Designing a minibinder for a Nostocales tetratricopeptide repeat protein

The target is a tetratricopeptide repeat protein from Nostocales, or possibly one domain of it: MDSDHQDPRSVQIPDINGYIQQAHNCFAQGDIEGAIAHFHTAITLHPHCAEIYTARAKFRQQNLGDHQGALEDYSQAIYINPQNAFFYYWRSQTYQELGNQQKAIEDYNAAMSLAPEGTIYHFFDKK

The starting design is a minibinder of 65 residues: PSKEYRLYLLRDKRDIAKAIIANTEFQGNNPKNSEEKQAEYKEKAVLAKEELAELKAQLAAVKAE

Backbone model:
């Protein structure tokens, strides 16, 4: 939900991209614990921001190989906003990488059954 | 910004493009949609595939630094 990350969810919330950038800067220096600490701080300050959980999920999966941690974070993002098709699609890809075909298919079907017109229009409109 | 953060931003955009392609292809072949809507989704899928190709090229360039 790249086009949706800056919409109403950013009102009154400090710039979460700063925490994400700092986490990746820590990672680039080999400081894994520091990277995780930046995500923890962001979540402590903004516990209902689904986008912070999906950012940590991607970091865990892509940078740390922590697919179980990624599943937990995508599940929390889905709990916060269960109507977001992207969250189900991303979790389906994580399940697929883990070889859990049944749960991957379930999440893929959930993503396809949601009405993503707003998300699709935001993607093309904001470009 | 660091190489790792630039990779993160590009991977995020790539993953969004992949999700858009999957959905627009699904909806572009969905008989519950009118033929006009199916054509509209197919055009959006083409645009998202073009974006994905560009993002993959940018990712390769940053990885090669």
């Amino acid at each position: 939900m790249d086009s949706d990350h800056q919409d109403p969810r950013s009102v009154q919330i400090p710039d979460i991209n700063g925490y994400i950038q700092q986490a990746h800067n820590c990672f680039a220096q080999g400081d894994i614990e520091g990277a995780i600490a930046h995500f923890h701080t962001a979540i402590t300050l903004h516990p209902h921001c689904a986008e912070i959980y999906t950012a940590r999920a991607k970091f865990r999966q892509q940078n740390l190989g922590d697919h179980q941690g990624a599943l937990e974070d995508y599940s929390q993002a889905i709990y916060i906003n269960p109507q977001n098709a992207f969250f189900y699609y991303w979790r389906s890809q994580t399940y697929q990488e883990l070889g859990n075909q049944q749960k991957a298919i379930e999440d893929y079907n959930a993503a396809m059954s949601l009405a993503p017109e707003g998300t699709i229009y935001h993607f093309f409109d904001k470009k | 910004p660091s190489k790792e953060y630039r990779l993160y931003l590009l991977r995020d955009k790539r993953d969004i493009a992949k999700a858009i392609i999957a959905n627009t292809e699904f909806q572009g072949n969905n008989p519950k949609n009118s033929e006009e809507k199916q054509a509209e989704y197919k055009e959006k899928a083409v645009l998202a595939k073009e974006e994905l190709a560009e993002l993959k090229a940018q990712l390769a360039a940053v990885k090669a630094e």

The site is mostly helical. The binder's first helix begins against target Ile20, Gln21 and His24, passes Lys58 and Gln62, and reaches a hydrophobic patch formed by target Phe86, Tyr89, Met112, Ile120 and Phe123. Its second helix meets the target around Ile120 and Phe124.

Nothing here is measured; the structures and the effects on binding are all computed predictions. Each candidate makes one change to the incumbent, the best binder so far.

Is F26L expected to increase the binder's affinity for the target? No, a large decrease is expected. Binder Phe26, late in the first helix, rests against target Met112, and with leucine there the binder cannot be placed reliably. Both side chains are hydrophobic, so the ring's reach or its flat face may be what suits the methionine.

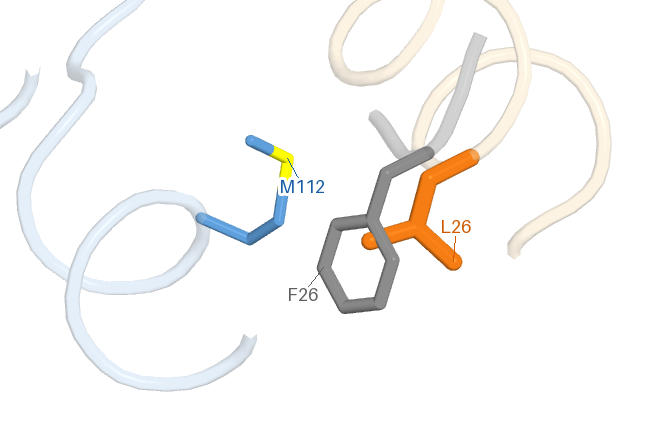
F26L beside target Met112, with the old side chain in gray, the new one in orange and the target's residues in blue. The close-ups each come from a single predicted structure, whose polar contacts are dashed; the description keeps to bonds found in a majority of the models.

What happens to binding in the Y5M variant? It is predicted to fall sharply. Near the start of the first helix, binder Tyr5 lies across target Ile20, Gln21 and His24. Methionine leaves the arrangement of the complex uncertain, perhaps because a flexible chain cannot brace this end as a rigid ring does.

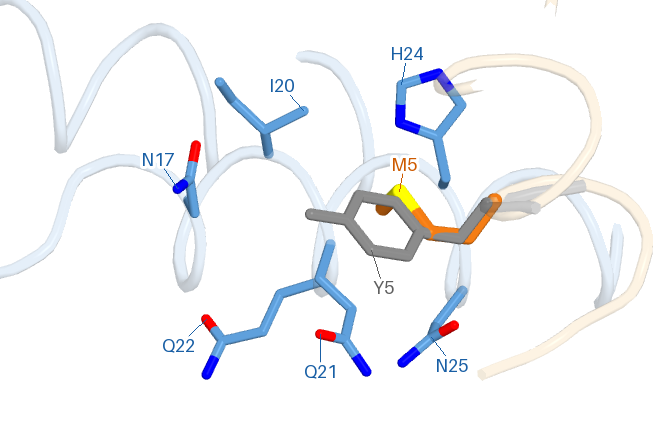
Y5M, overlaid on the earlier design's pose, near target Ile20, Gln21 and His24.

Can I order I20K without worrying about losing binding? No, a steep drop is predicted. Binder Ile20 nestles among target Phe86, Ile120, Phe123 and Phe124, and no convincing binding mode emerges with lysine. Burying a charge among those oily side chains is probably too costly.

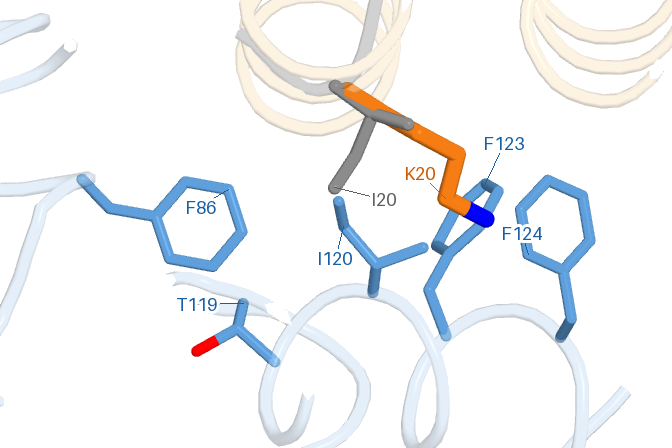
I20K, overlaid on the earlier design's pose, among target Phe86, Ile120, Phe123 and Phe124.

Is A19F expected to raise affinity? Yes, by a wide margin, and this candidate becomes the incumbent. Binder Ala19, in the first helix, touches target Phe86 and Tyr89. Phenylalanine keeps those partners and extends to target Ala85, Met112 and Ala115, apparently filling hydrophobic space that a methyl group leaves empty. Elsewhere, binder Glu4 gains a hydrogen bond to target Asn63, while binder Tyr41 loses one to target Glu117.

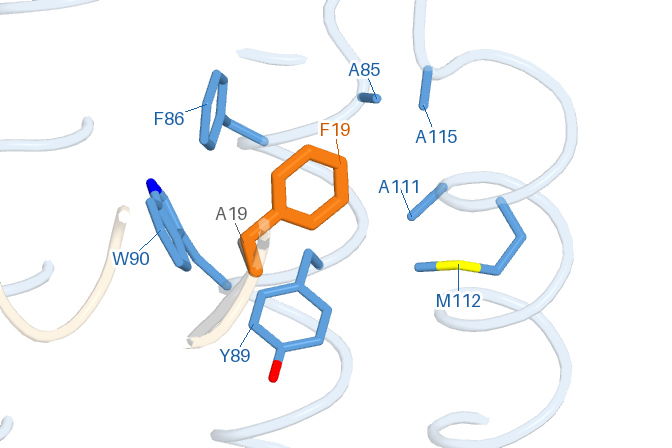
A19F with target Ala85, Phe86, Tyr89, Met112 and Ala115.

What happens to binding with Y8E? It is predicted to go down a long way. Binder Tyr8 leans on target Ile20 and His24, whereas glutamate keeps only the histidine. A turn away, binder Glu4 loses its hold on target Phe27, Ala28 and Asn63, suggesting that the ring helps seat this whole end of the helix.

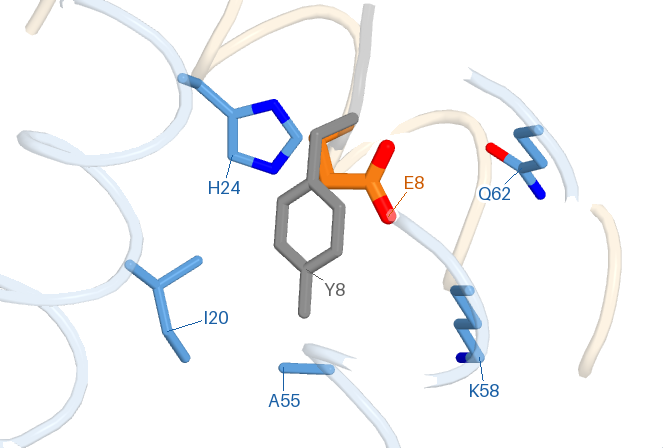
Y8E near target Ile20 and His24.

Can I order E51P without giving up binding? Yes, predicted binding holds steady, though the incumbent stays. In the second helix, binder Glu51 touches target Phe123 and forms a salt bridge with Lys127. Proline makes no lasting contact and tends to strain helices, so this edge seems forgiving. The return of the hydrogen bond from binder Tyr41 to target Glu117 may also compensate.

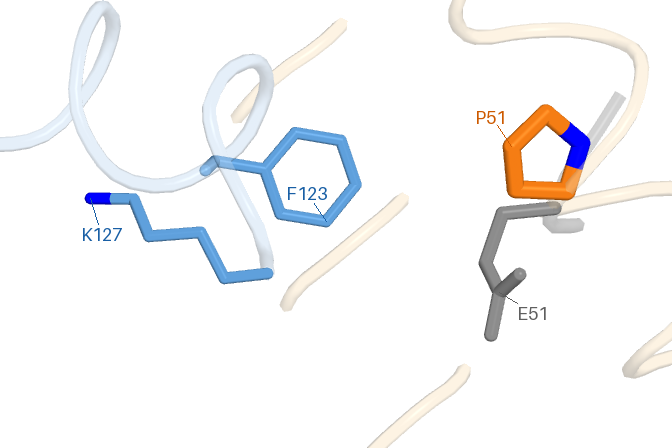
E51P beside target Phe123 and Lys127.

Is A17M expected to strengthen binding? No, little difference is expected. At binder position 17, alanine and methionine both meet target Phe123. The longer side chain finds no new partner, and contacts gained and lost elsewhere appear to cancel.

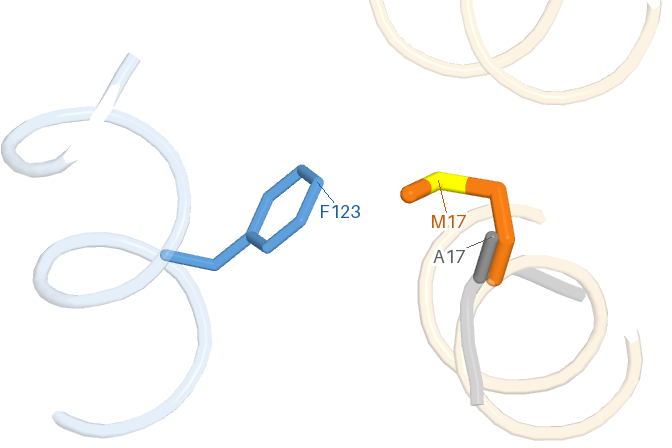
A17M next to target Phe123.

What does K44R do to binding? In the prediction, it stays put. Binder Lys44, in the second helix, lies against target Phe124, while arginine lies against target Tyr121. One long, positive side chain replaces another and trades aromatic neighbors, with no evident benefit.

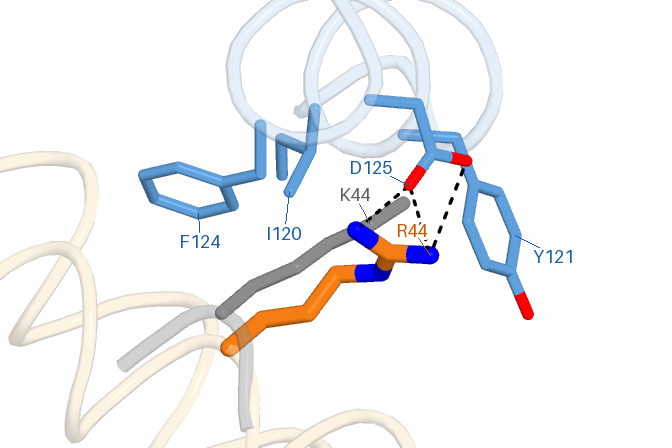
K44R with target Ile120, Tyr121 and Phe124.

Can I order A48S and count on keeping binding? No, binding is predicted to drop. Binder Ala48 tucks its methyl group against target Phe123 and Phe124, but serine only grazes the latter. A hydroxyl that prefers water is probably a poor match for those rings.

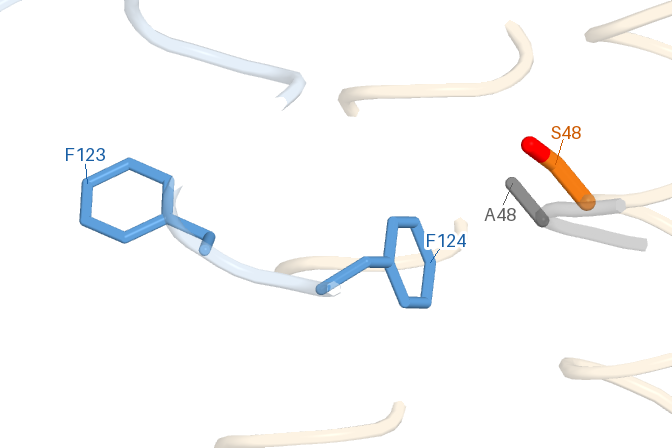
A48S facing target Phe123 and Phe124.

Is P1M expected to increase affinity? No, it is expected to stay about level. Pro1, in the loop at the binder's tip, only brushes target Gln21, and methionine does the same. There seems to be little here for a hydrophobic side chain to grip.

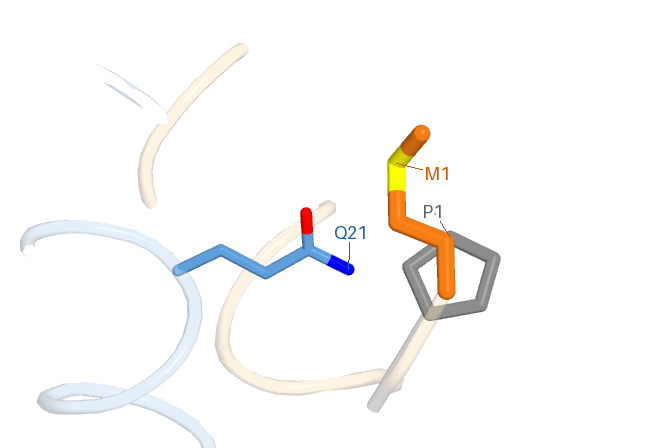
P1M near target Gln21.

What happens to binding in the P1D variant? The prediction hardly moves. Aspartate turns the glancing contact of binder Pro1 into a hydrogen bond with target Gln21. At the end of the chain, that bond may be worth little more than the bonds to water it replaces.

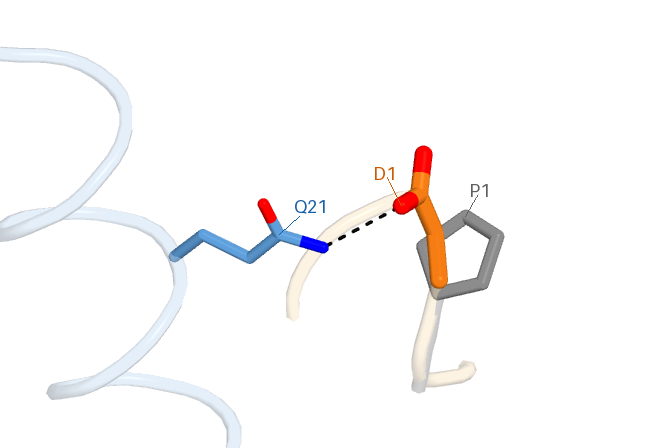
P1D near target Gln21.

Can I order K37F without worrying about losing binding? Yes, binding is expected to hold, with no gain. At this position in the binder's second helix, neither lysine nor phenylalanine keeps in steady touch with the target, so the ring presumably goes unused.

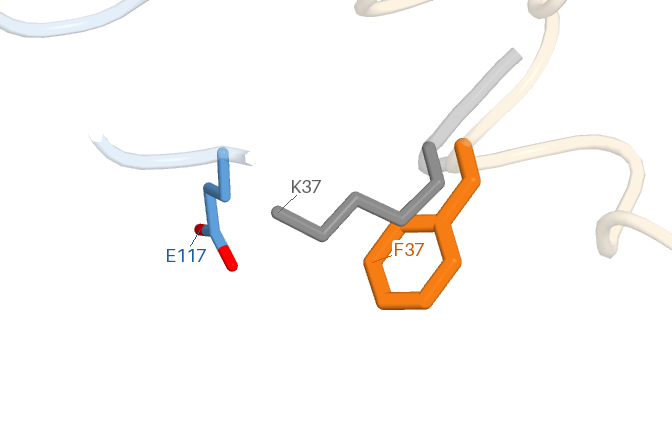
K37F with target Glu117.

Is Y5T expected to improve affinity? No, a large loss is expected. Threonine keeps the contact that binder Tyr5 makes with target Gln21 but gives up target Ile20 and His24, and binder Glu4 parts from target Phe27 and Asn63. Together with the methionine result, this suggests that the position needs the broad surface of a ring.

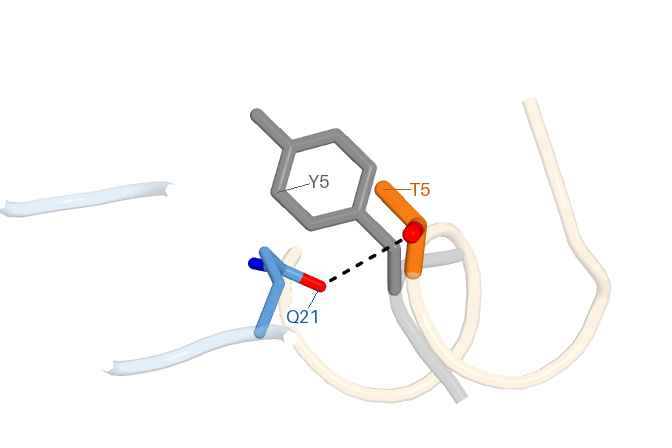
Y5T beside target Gln21, with the old binder overlaid on the new pose.

What happens to binding with K44Y? It is predicted to stay much the same. Where binder Lys44 meets target Phe124, tyrosine also reaches target Ile120 and Tyr121, although binder Ala48 slips off target Phe123. The contacts do not explain why the wider footprint brings no advantage.

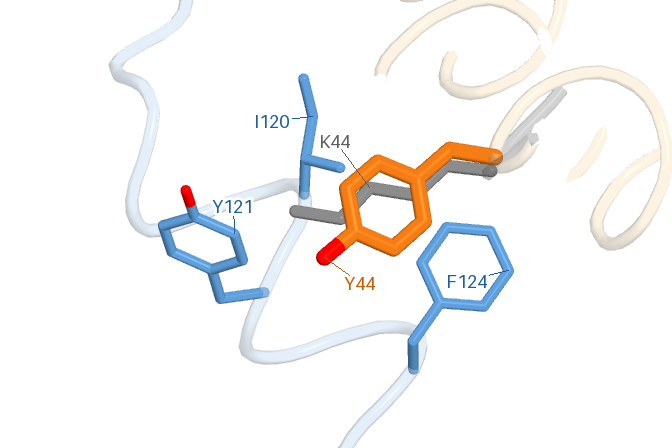
K44Y among target Ile120, Tyr121 and Phe124.

Can I order Q27R without sacrificing binding? Yes, binding is predicted to improve, and the change joins A19F in the incumbent. Binder Gln27, late in the first helix, only skims target Met112. Arginine donates a hydrogen bond to the backbone of target Ala115 and rests against Glu117. Its length and positive charge plausibly suit a loop carbonyl with an acidic neighbor. Binder Lys37 also picks up a hydrogen bond to target Tyr121.

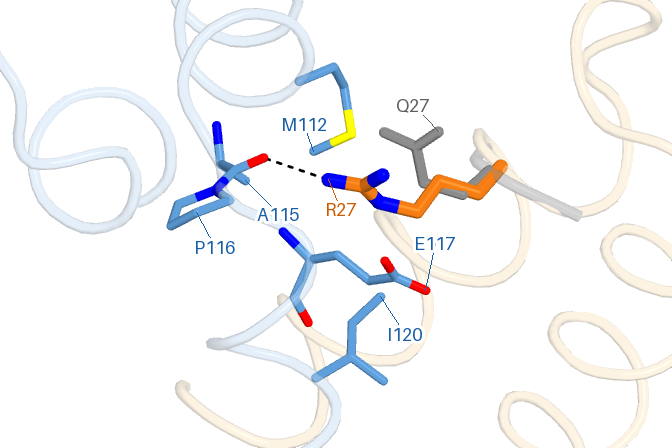
Q27R with target Met112, Ala115 and Glu117.

Is R11Q expected to tighten binding? No, no real shift is expected. Binder Arg11 lies along target Gln62, which the shorter glutamine scarcely reaches. That contact seems to contribute little, though a new one between binder Ser2 and target Asn25 could offset its loss.

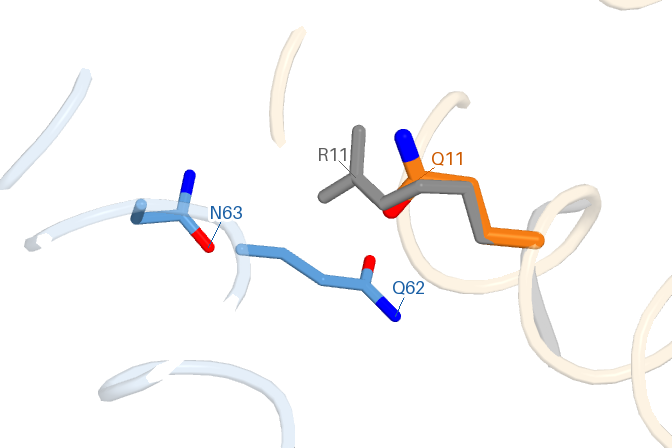
R11Q beside target Gln62 and Asn63.

What does D12W do to binding? It is predicted to go down. Binder Asp12, in the first helix, forms a salt bridge with target Lys58. Tryptophan spreads over target Thr54, Lys58 and Trp90, but the extra surface apparently cannot make up for leaving the lysine without its charged partner.

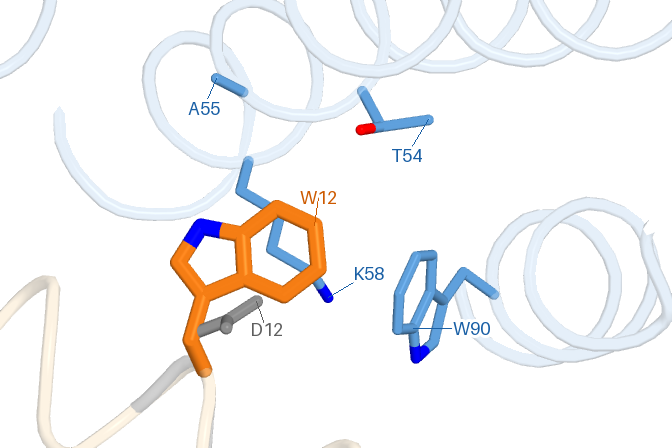
D12W with target Thr54, Lys58 and Trp90.

Can I order E51K without worrying about losing binding? No, a drop is predicted. In the incumbent, binder Glu51 touches target Phe123, and so does lysine, so direct contacts offer no explanation. Repulsion from target Lys126 and Lys127 is one possibility, and it would fit the earlier tolerance of uncharged proline.

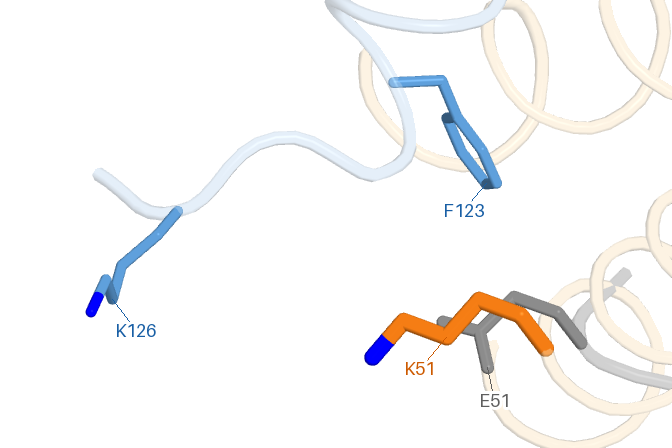
E51K near target Phe123 and Lys126.

Is N23L expected to increase affinity? Yes, an increase is expected, and this candidate takes over as the incumbent. Binder Asn23, in the first helix, touches only target Met112, while leucine also fits against target Ala115, Thr119 and Ile120. A nonpolar side chain of similar size probably suits this largely hydrophobic hollow better than an amide does. The gain comes even though binder Phe19 lets go of target Ala115, and binder Arg27 of target Glu117.

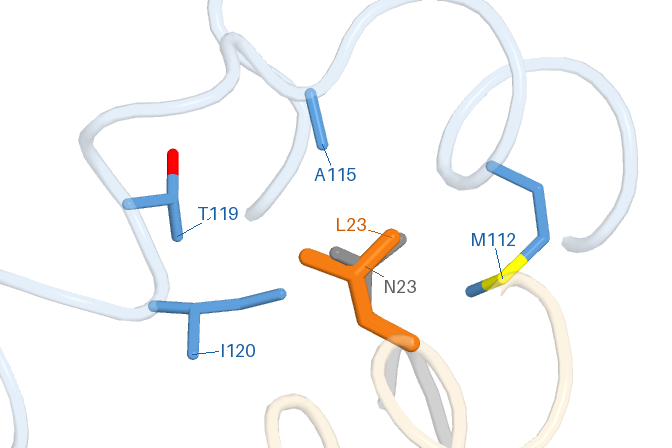
N23L among target Met112, Ala115, Thr119 and Ile120.

The best design overall carries A19F/N23L/Q27R. It is predicted to bind far better than the starting design, and its interface is modelled with confidence.

Its sequence is: PSKEYRLYLLRDKRDIAKFIIALTEFRGNNPKNSEEKQAEYKEKAVLAKEELAELKAQLAAVKAE

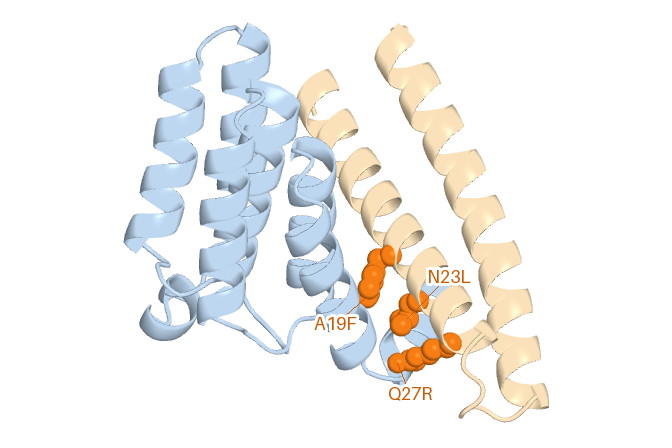
The final complex, with the target in pale blue, the binder in pale orange and the A19F/N23L/Q27R side chains as orange spheres.

For this target, the predictions favor a binder whose first helix presents a well-filled hydrophobic face. That means phenylalanine at position 19 against target Phe86 and Tyr89, isoleucine at 20 against target Phe123, leucine at 23 between target Met112 and Ile120, and phenylalanine at 26 on target Met112. Binder Tyr5 and Tyr8 appear to anchor the other end on target Ile20 and His24. Among polar residues, the predictions favor binder Asp12 paired with target Lys58, and binder Arg27 reaching the backbone of target Ala115.

They argue against giving up the rings at binder positions 5, 8 and 26, putting a charge at 20 or a hydroxyl at 48, trading the salt bridge at 12 for bulk, or making 51 positive. The changes tried at binder positions 1, 11, 17, 37 and 44 leave predicted binding about level, even when they add contacts. The predicted gains come from matching side chains to the hydrophobic patch around target Met112 and to the loop beside it.